A nanobody against a WG repeat protein from a Saprospiraceae bacterium

The surface that the nanobody covered on this WG repeat-containing protein was a patchwork of strands and loops, where prolines, leucines and phenylalanines lay among glutamines and acidic residues. All structures and effects described here were predicted, and none was measured.

Target sequence: MIDRQGNPRTGRPYDQLWYAGEDRWAAELGGRYGYLDTAGQEIVPLQFEQVYSFSEGRAPYQQEQLWGYLDPDGNLITPPQFGLAWSFQNGLARVAFFEGIGFIDRSGKMAIRPDFLDVRDYSEGLARMQR

Starting nanobody: EVQLVESGGGVVQPGGSLRLSCAASGSISNIDAMAWYRQAPGKQRELVALIISDGSTNSADSVKGRFTISRVNAKDTVYLQMNSLRPEDTALYYCYMFQTVNKIVYSYWGQGTLVTVSS

Co-folded model of the target and the binder:
Amino acid sequence: MIDRQGNPRTGRPYDQLWYAGEDRWAAELGGRYGYLDTAGQEIVPLQFEQVYSFSEGRAPYQQEQLWGYLDPDGNLITPPQFGLAWSFQNGLARVAFFEGIGFIDRSGKMAIRPDFLDVRDYSEGLARMQR
Amino acid sequence: EVQLVESGGGVVQPGGSLRLSCAASGSISNIDAMAWYRQAPGKQRELVALIISDGSTNSADSVKGRFTISRVNAKDTVYLQMNSLRPEDTALYYCYMFQTVNKIVYSYWGQGTLVTVSS
């Protein structure tokens, strides 16, 4: 349960609480992160080392220094496998492996042709991908 | 309760090879990711190599081309083949497995196996 200021109504304050987009509030307690719905229910349990905001039905999560993606219901789209993970824009998300940068689609599969439709123009912040 | 058991560590000269193995005890199915981490004295634990459920692998730049992670799908066993070992590979090597059951994540760690590379 969350009041109109985004504070929990359960009588147990989280250490951090912020609006994470797509009707989800990110919450942190004791170094563990998850997500609440707008009614304050923990839809994604507080179990991750870090989370980011939702974009296009996906949000990055971190476990043991590796990033993966989950959906708003807490289903893992990918296991933790990326060294860095960015938000989805226009159906793709930039990810970094140990040695290189790539893009994944919303199902978590590596995109084969990031330049075939000029992905750099499509996601300007990602146009400077390492070559 | 699930426990990870590593083996294969030891003392080896530079340029040598070792093969680490890790097996899960108990009933553990549907492992989403398996990895090896290492921690040298005075340093932070770092990822060495990763294999995920679809068979895809990745490894740290410092070991790429020398170390290969693999798994046995019929068992929850993961291996790290370590070739062309260098003194800087000296560390305690930890097995890690990641599992999701009904949206709850579980992280399993082994106790570590020591690898010492010295002349």

Residues were numbered sequentially along each chain, not by an antibody scheme. The binder's CDR3 reached from target P45 and Q47 to L76 and P80, its CDR2 lay over target L66, P79 and Q81, and its framework met target E64. Each design made one or more swaps in the best binder so far, the incumbent.

The first design combined N58R/S59W in CDR2. N58 had rested against target F97 and F98, while S59 only grazed the latter. With N58R/S59W, the predicted affinity for the target rose, and the pair was carried forward. R58 stayed against target F97 and hydrogen-bonded to Q81, whereas W59 merely brushed the two phenylalanines. The new bond offered a plausible explanation, but neither swap was tested alone.

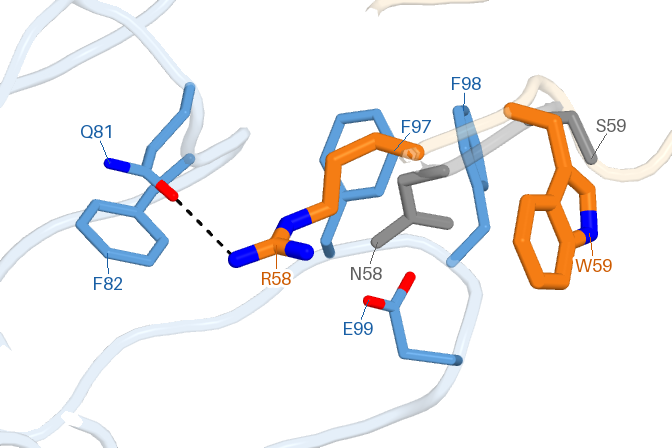
N58R/S59W near target Q81, F97 and F98, with old side chains in gray, new ones in orange and target residues in blue. Throughout, dashed lines are the polar contacts of just the one model drawn; the description keeps to bonds found in a majority of the models.

S107R replaced a CDR3 serine that lightly touched target Q63. For this variant, computed affinity fell sharply relative to the incumbent. The binder could no longer be placed reliably, perhaps because a long, charged side chain did not fit where the serine had been.

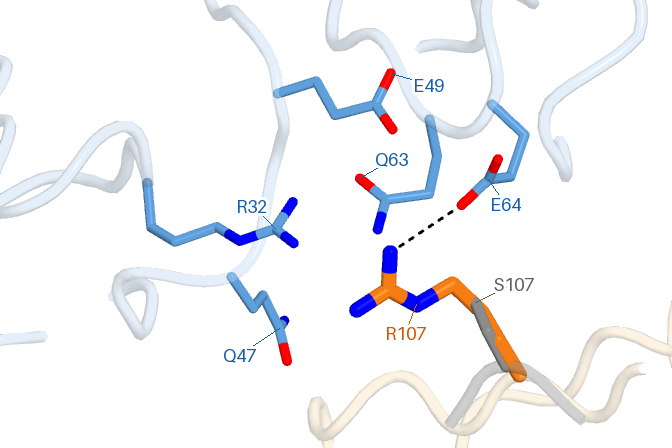
S107R with target Q47, Q63 and E64.

F98L altered the binder's own F98, a CDR3 residue lying against target Q63, L76, P79 and P80. In the prediction, this mutant looked like a long step backward. No dependable binding mode emerged, which suggested that hydrophobicity alone could not replace the broad, flat ring.

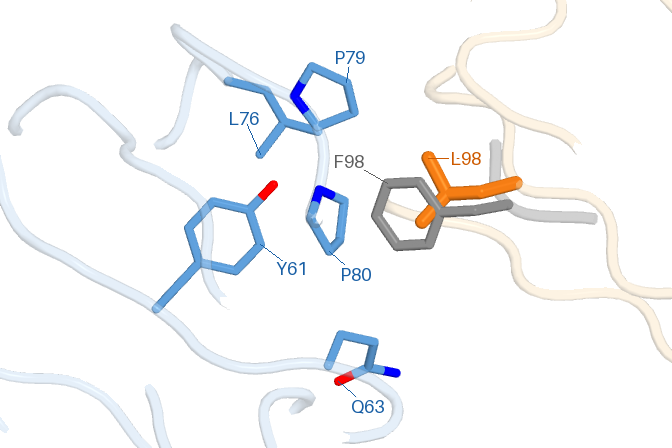
F98L among target Q63, L76, P79 and P80.

F98V put a branched valine in place of the same ring, amid the same target residues. The variant was predicted to be a far worse binder than the incumbent. Its position on the target was uncertain; valine was probably too short to span the gap between target Q63 and the prolines.

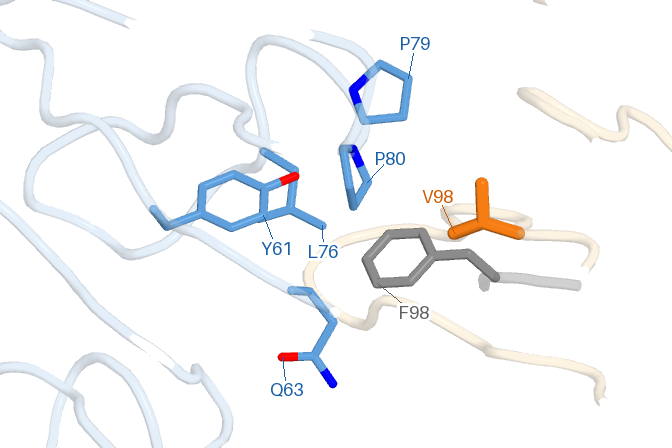
F98V among target Q63, L76, P79 and P80.

L50M exchanged a CDR2 leucine that sat on target L66 and Q81. With this swap, the modelled affinity fell. Methionine reached both of those residues, but elsewhere a backbone hydrogen bond between binder R45 and target Q65 was lost. The more flexible chain may have seated the neighbouring framework less well than leucine did.

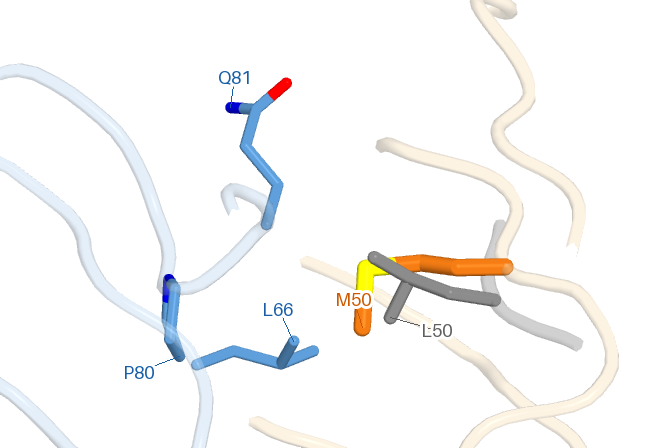
L50M beside target L66, P80 and Q81.

K103E reversed a charge in CDR3. The lysine had lain against target D73 and G74, hydrogen-bonding to the backbone of D73 and, through its own backbone, to target Q47. For the K103E variant, expected affinity dropped far below the incumbent's. No trustworthy complex was obtained. A glutamate side chain cannot donate the bond that lysine did, and target D73 may also have repelled it.

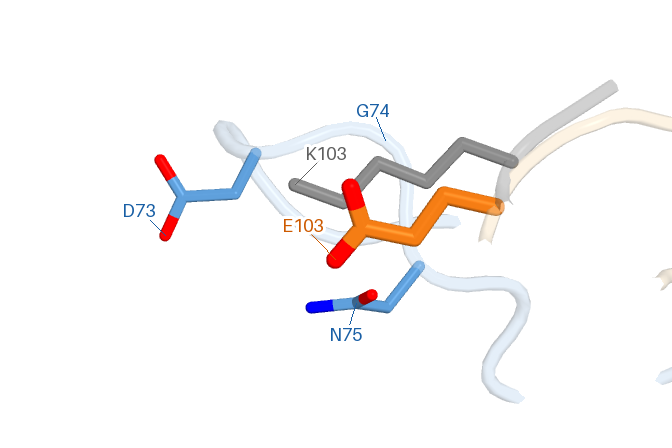
K103E laid onto the earlier design's pose, with target D73, G74 and N75.

Y96Q/I104N changed two CDR3 residues, a tyrosine that leaned on target E64 and an isoleucine that covered target P45. As modelled, the double mutant looked like a major setback. It had no well-defined placement on the target. Both swaps removed nonpolar surface, a likely cost, although their shares could not be separated.

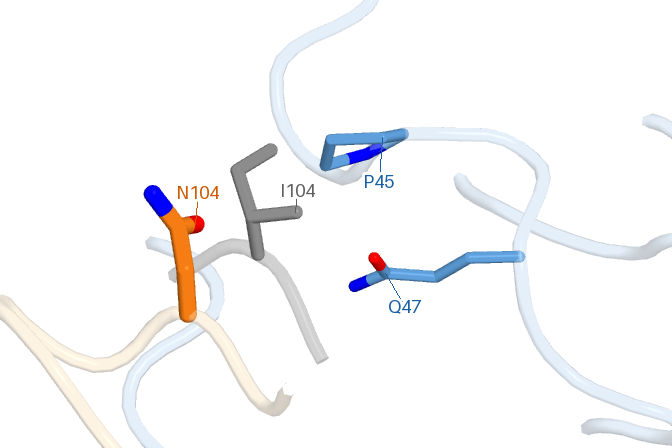
I104N laid onto the earlier design's pose, with target P45 and Q47.

F98D/I104L replaced the ring lying on target Q63, L76, P79 and P80, together with the isoleucine on target P45. This variant was computed to bind much more weakly than the incumbent. Its contacts could not be assigned with confidence. A carboxylate in a largely nonpolar patch seemed the harsher change, but this design isolated neither swap.

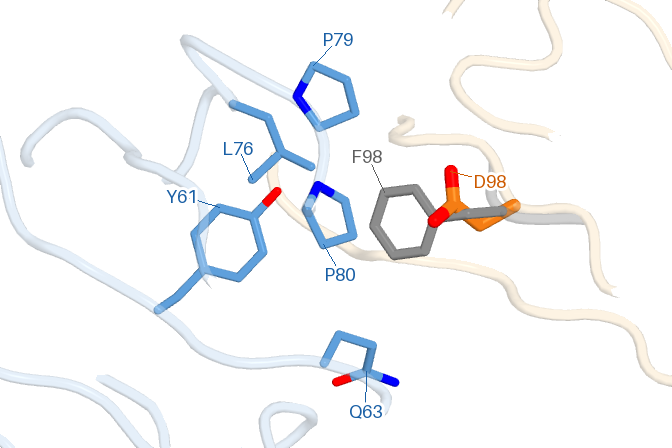
F98D laid onto the earlier design's pose, with target Q63, L76, P79 and P80.

L50P returned to the leucine against target L66 and Q81. With proline there, predicted affinity fell steeply. No reliable arrangement of the two proteins remained. Proline lacks a backbone amide hydrogen and restricts the chain, so it may have distorted the strand leading into CDR2 as well as removing the leucine's packing.

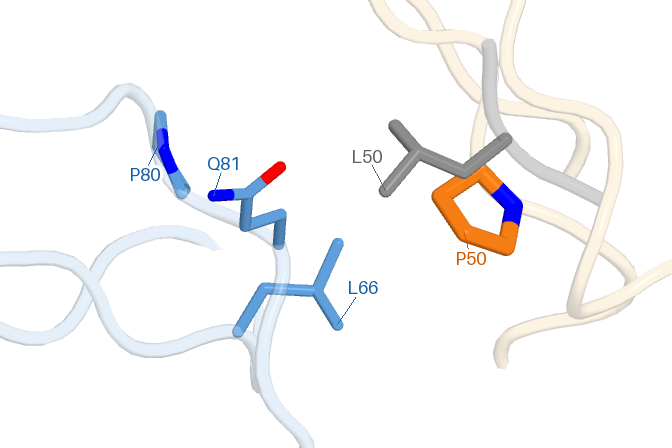
L50P beside target L66, P80 and Q81.

F98V/S107N paired a swap of the ring on target Q63, L76, P79 and P80 with one of the serine that skimmed Q63. For this variant, modelled affinity dropped far below the incumbent's. The binding mode was again unresolved. Because F98V alone had already caused a large loss, little could be learned about the asparagine.

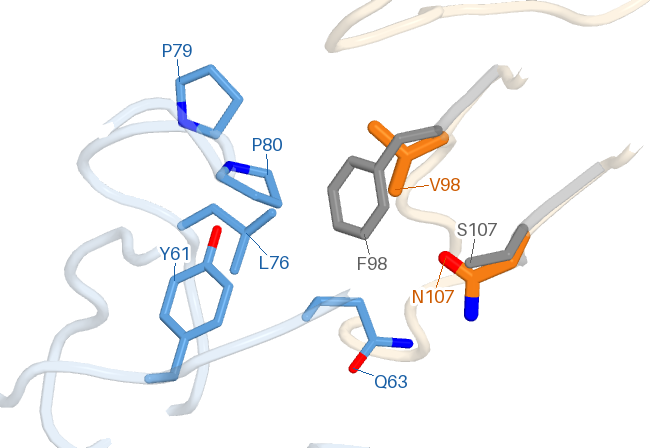
F98V/S107N with target Q63, L76, P79 and P80.

A33L enlarged a CDR1 alanine that only just reached target P79. The mutant looked like an improvement in predicted binding, and it became the incumbent. L33 settled against target P80, while binder R58 gained packing against target Q81 and F82. The leucine probably filled space beside the proline that alanine had left empty.

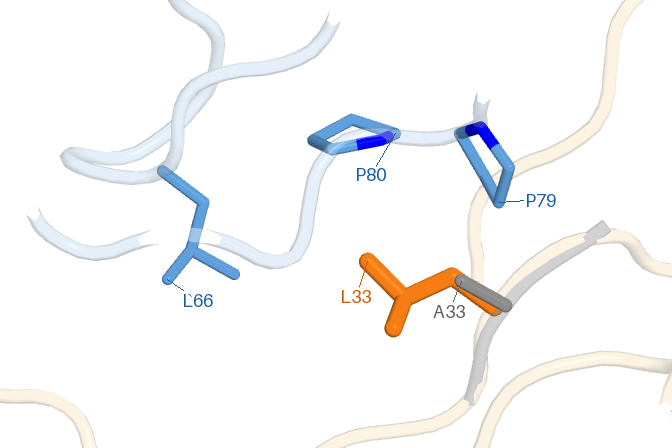
A33L near target L66, P79 and P80.

F98D was then made alone in the new incumbent, where the ring contacted target Q63, L76 and P80. The variant was predicted to be a far poorer binder. It could not be positioned with any certainty, consistent with the cost of losing the ring and burying a charge beside leucine and proline.

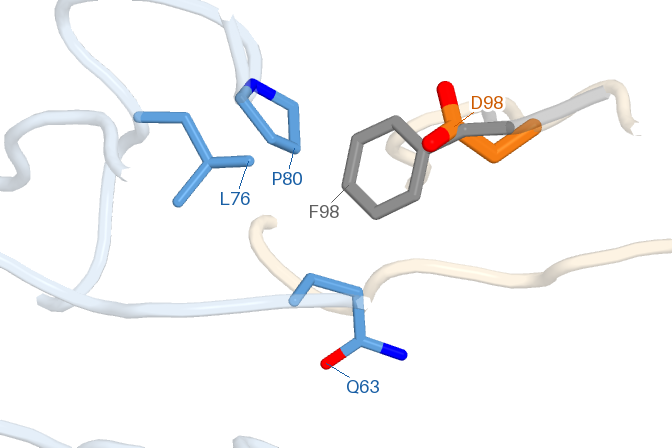
F98D laid onto the earlier design's pose, with target Q63, L76 and P80.

I52E put an acid in place of a CDR2 isoleucine that lay on target P79 and Q81. With I52E, computed affinity fell by a wide margin. Glutamate kept only the P79 contact. Although binder L47 gained a contact with target F98, L33 left target P80, Y37 stopped packing against target E64, and R45 lost its backbone bond to target Q65. A charge at this nonpolar spot apparently unsettled much of the interface.

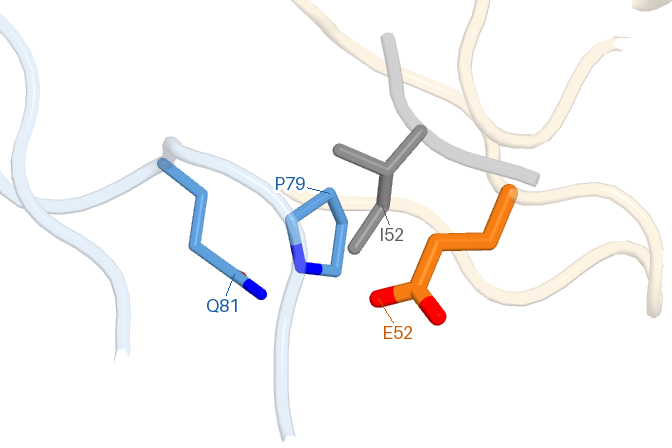
I52E beside target P79 and Q81.

T100I exchanged a CDR3 threonine resting on target L76. For this variant, predicted affinity rose relative to the incumbent, and the swap was kept. I100 still met target L76, and binder D32 gained contacts with target L76 and P79, although binder F98 lost its own with L76. A wholly nonpolar side chain presumably suited the leucine better than one bearing a hydroxyl.

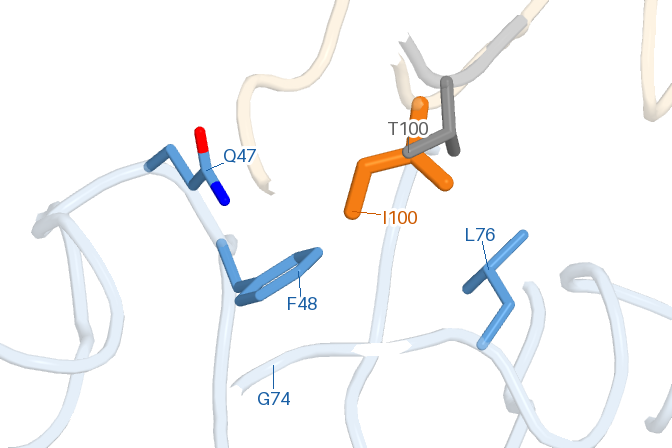
T100I with target Q47, F48, G74 and L76.

Y96T shortened the CDR3 tyrosine that lay against target E64. By prediction, the mutant looked like a large step backward, and the incumbent stood. Threonine made no lasting contact, and the binder shifted. Binder L33 moved from target P80 to Q81, F98 reached target E64 and I100 reached target P79, while D32 lost target L76 and I52 lost target P79. The tyrosine may therefore have braced the binder's orientation.

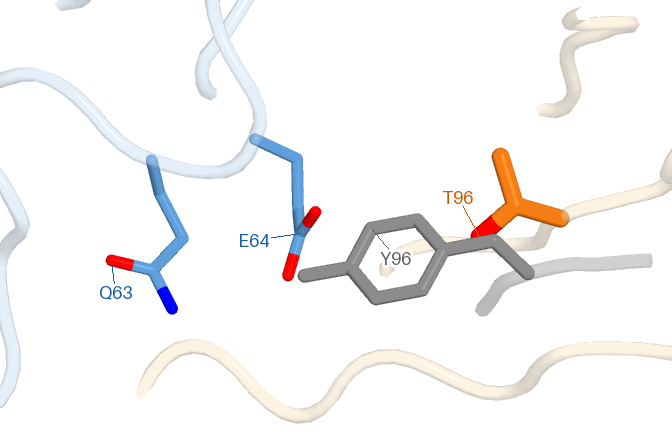
Y96T near target Q63 and E64.

The best design overall carried A33L/N58R/S59W/T100I. It was predicted to bind far better than the starting nanobody, and its interface was modelled with confidence.

Final sequence: EVQLVESGGGVVQPGGSLRLSCAASGSISNIDLMAWYRQAPGKQRELVALIISDGSTRWADSVKGRFTISRVNAKDTVYLQMNSLRPEDTALYYCYMFQIVNKIVYSYWGQGTLVTVSS

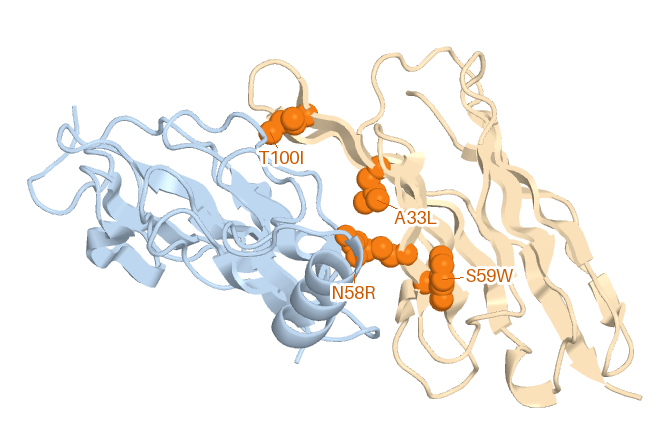
The whole final complex, with the target in pale blue, the binder in pale orange and the side chains changed by A33L/N58R/S59W/T100I as orange spheres.

Taken together, the predictions favored nonpolar side chains over the target's leucines and prolines: binder L33 on target P80, L50 on target L66, I52 on target P79 and I100 on target L76. They favored keeping aromatic rings at binder positions 96 and 98, the first against target E64 and the second against target Q63 and P80. Polar anchors surrounded this core. Binder R58, introduced together with W59, bonded to target Q81, K103 to target Q47 and D73, and the small S107 to target Q63, while the untested framework residues Y37 and R45 held target E64. The predictions argued against acids at binder positions 52, 98 and 103, smaller replacements for either ring, methionine or proline at 50, and arginine at 107.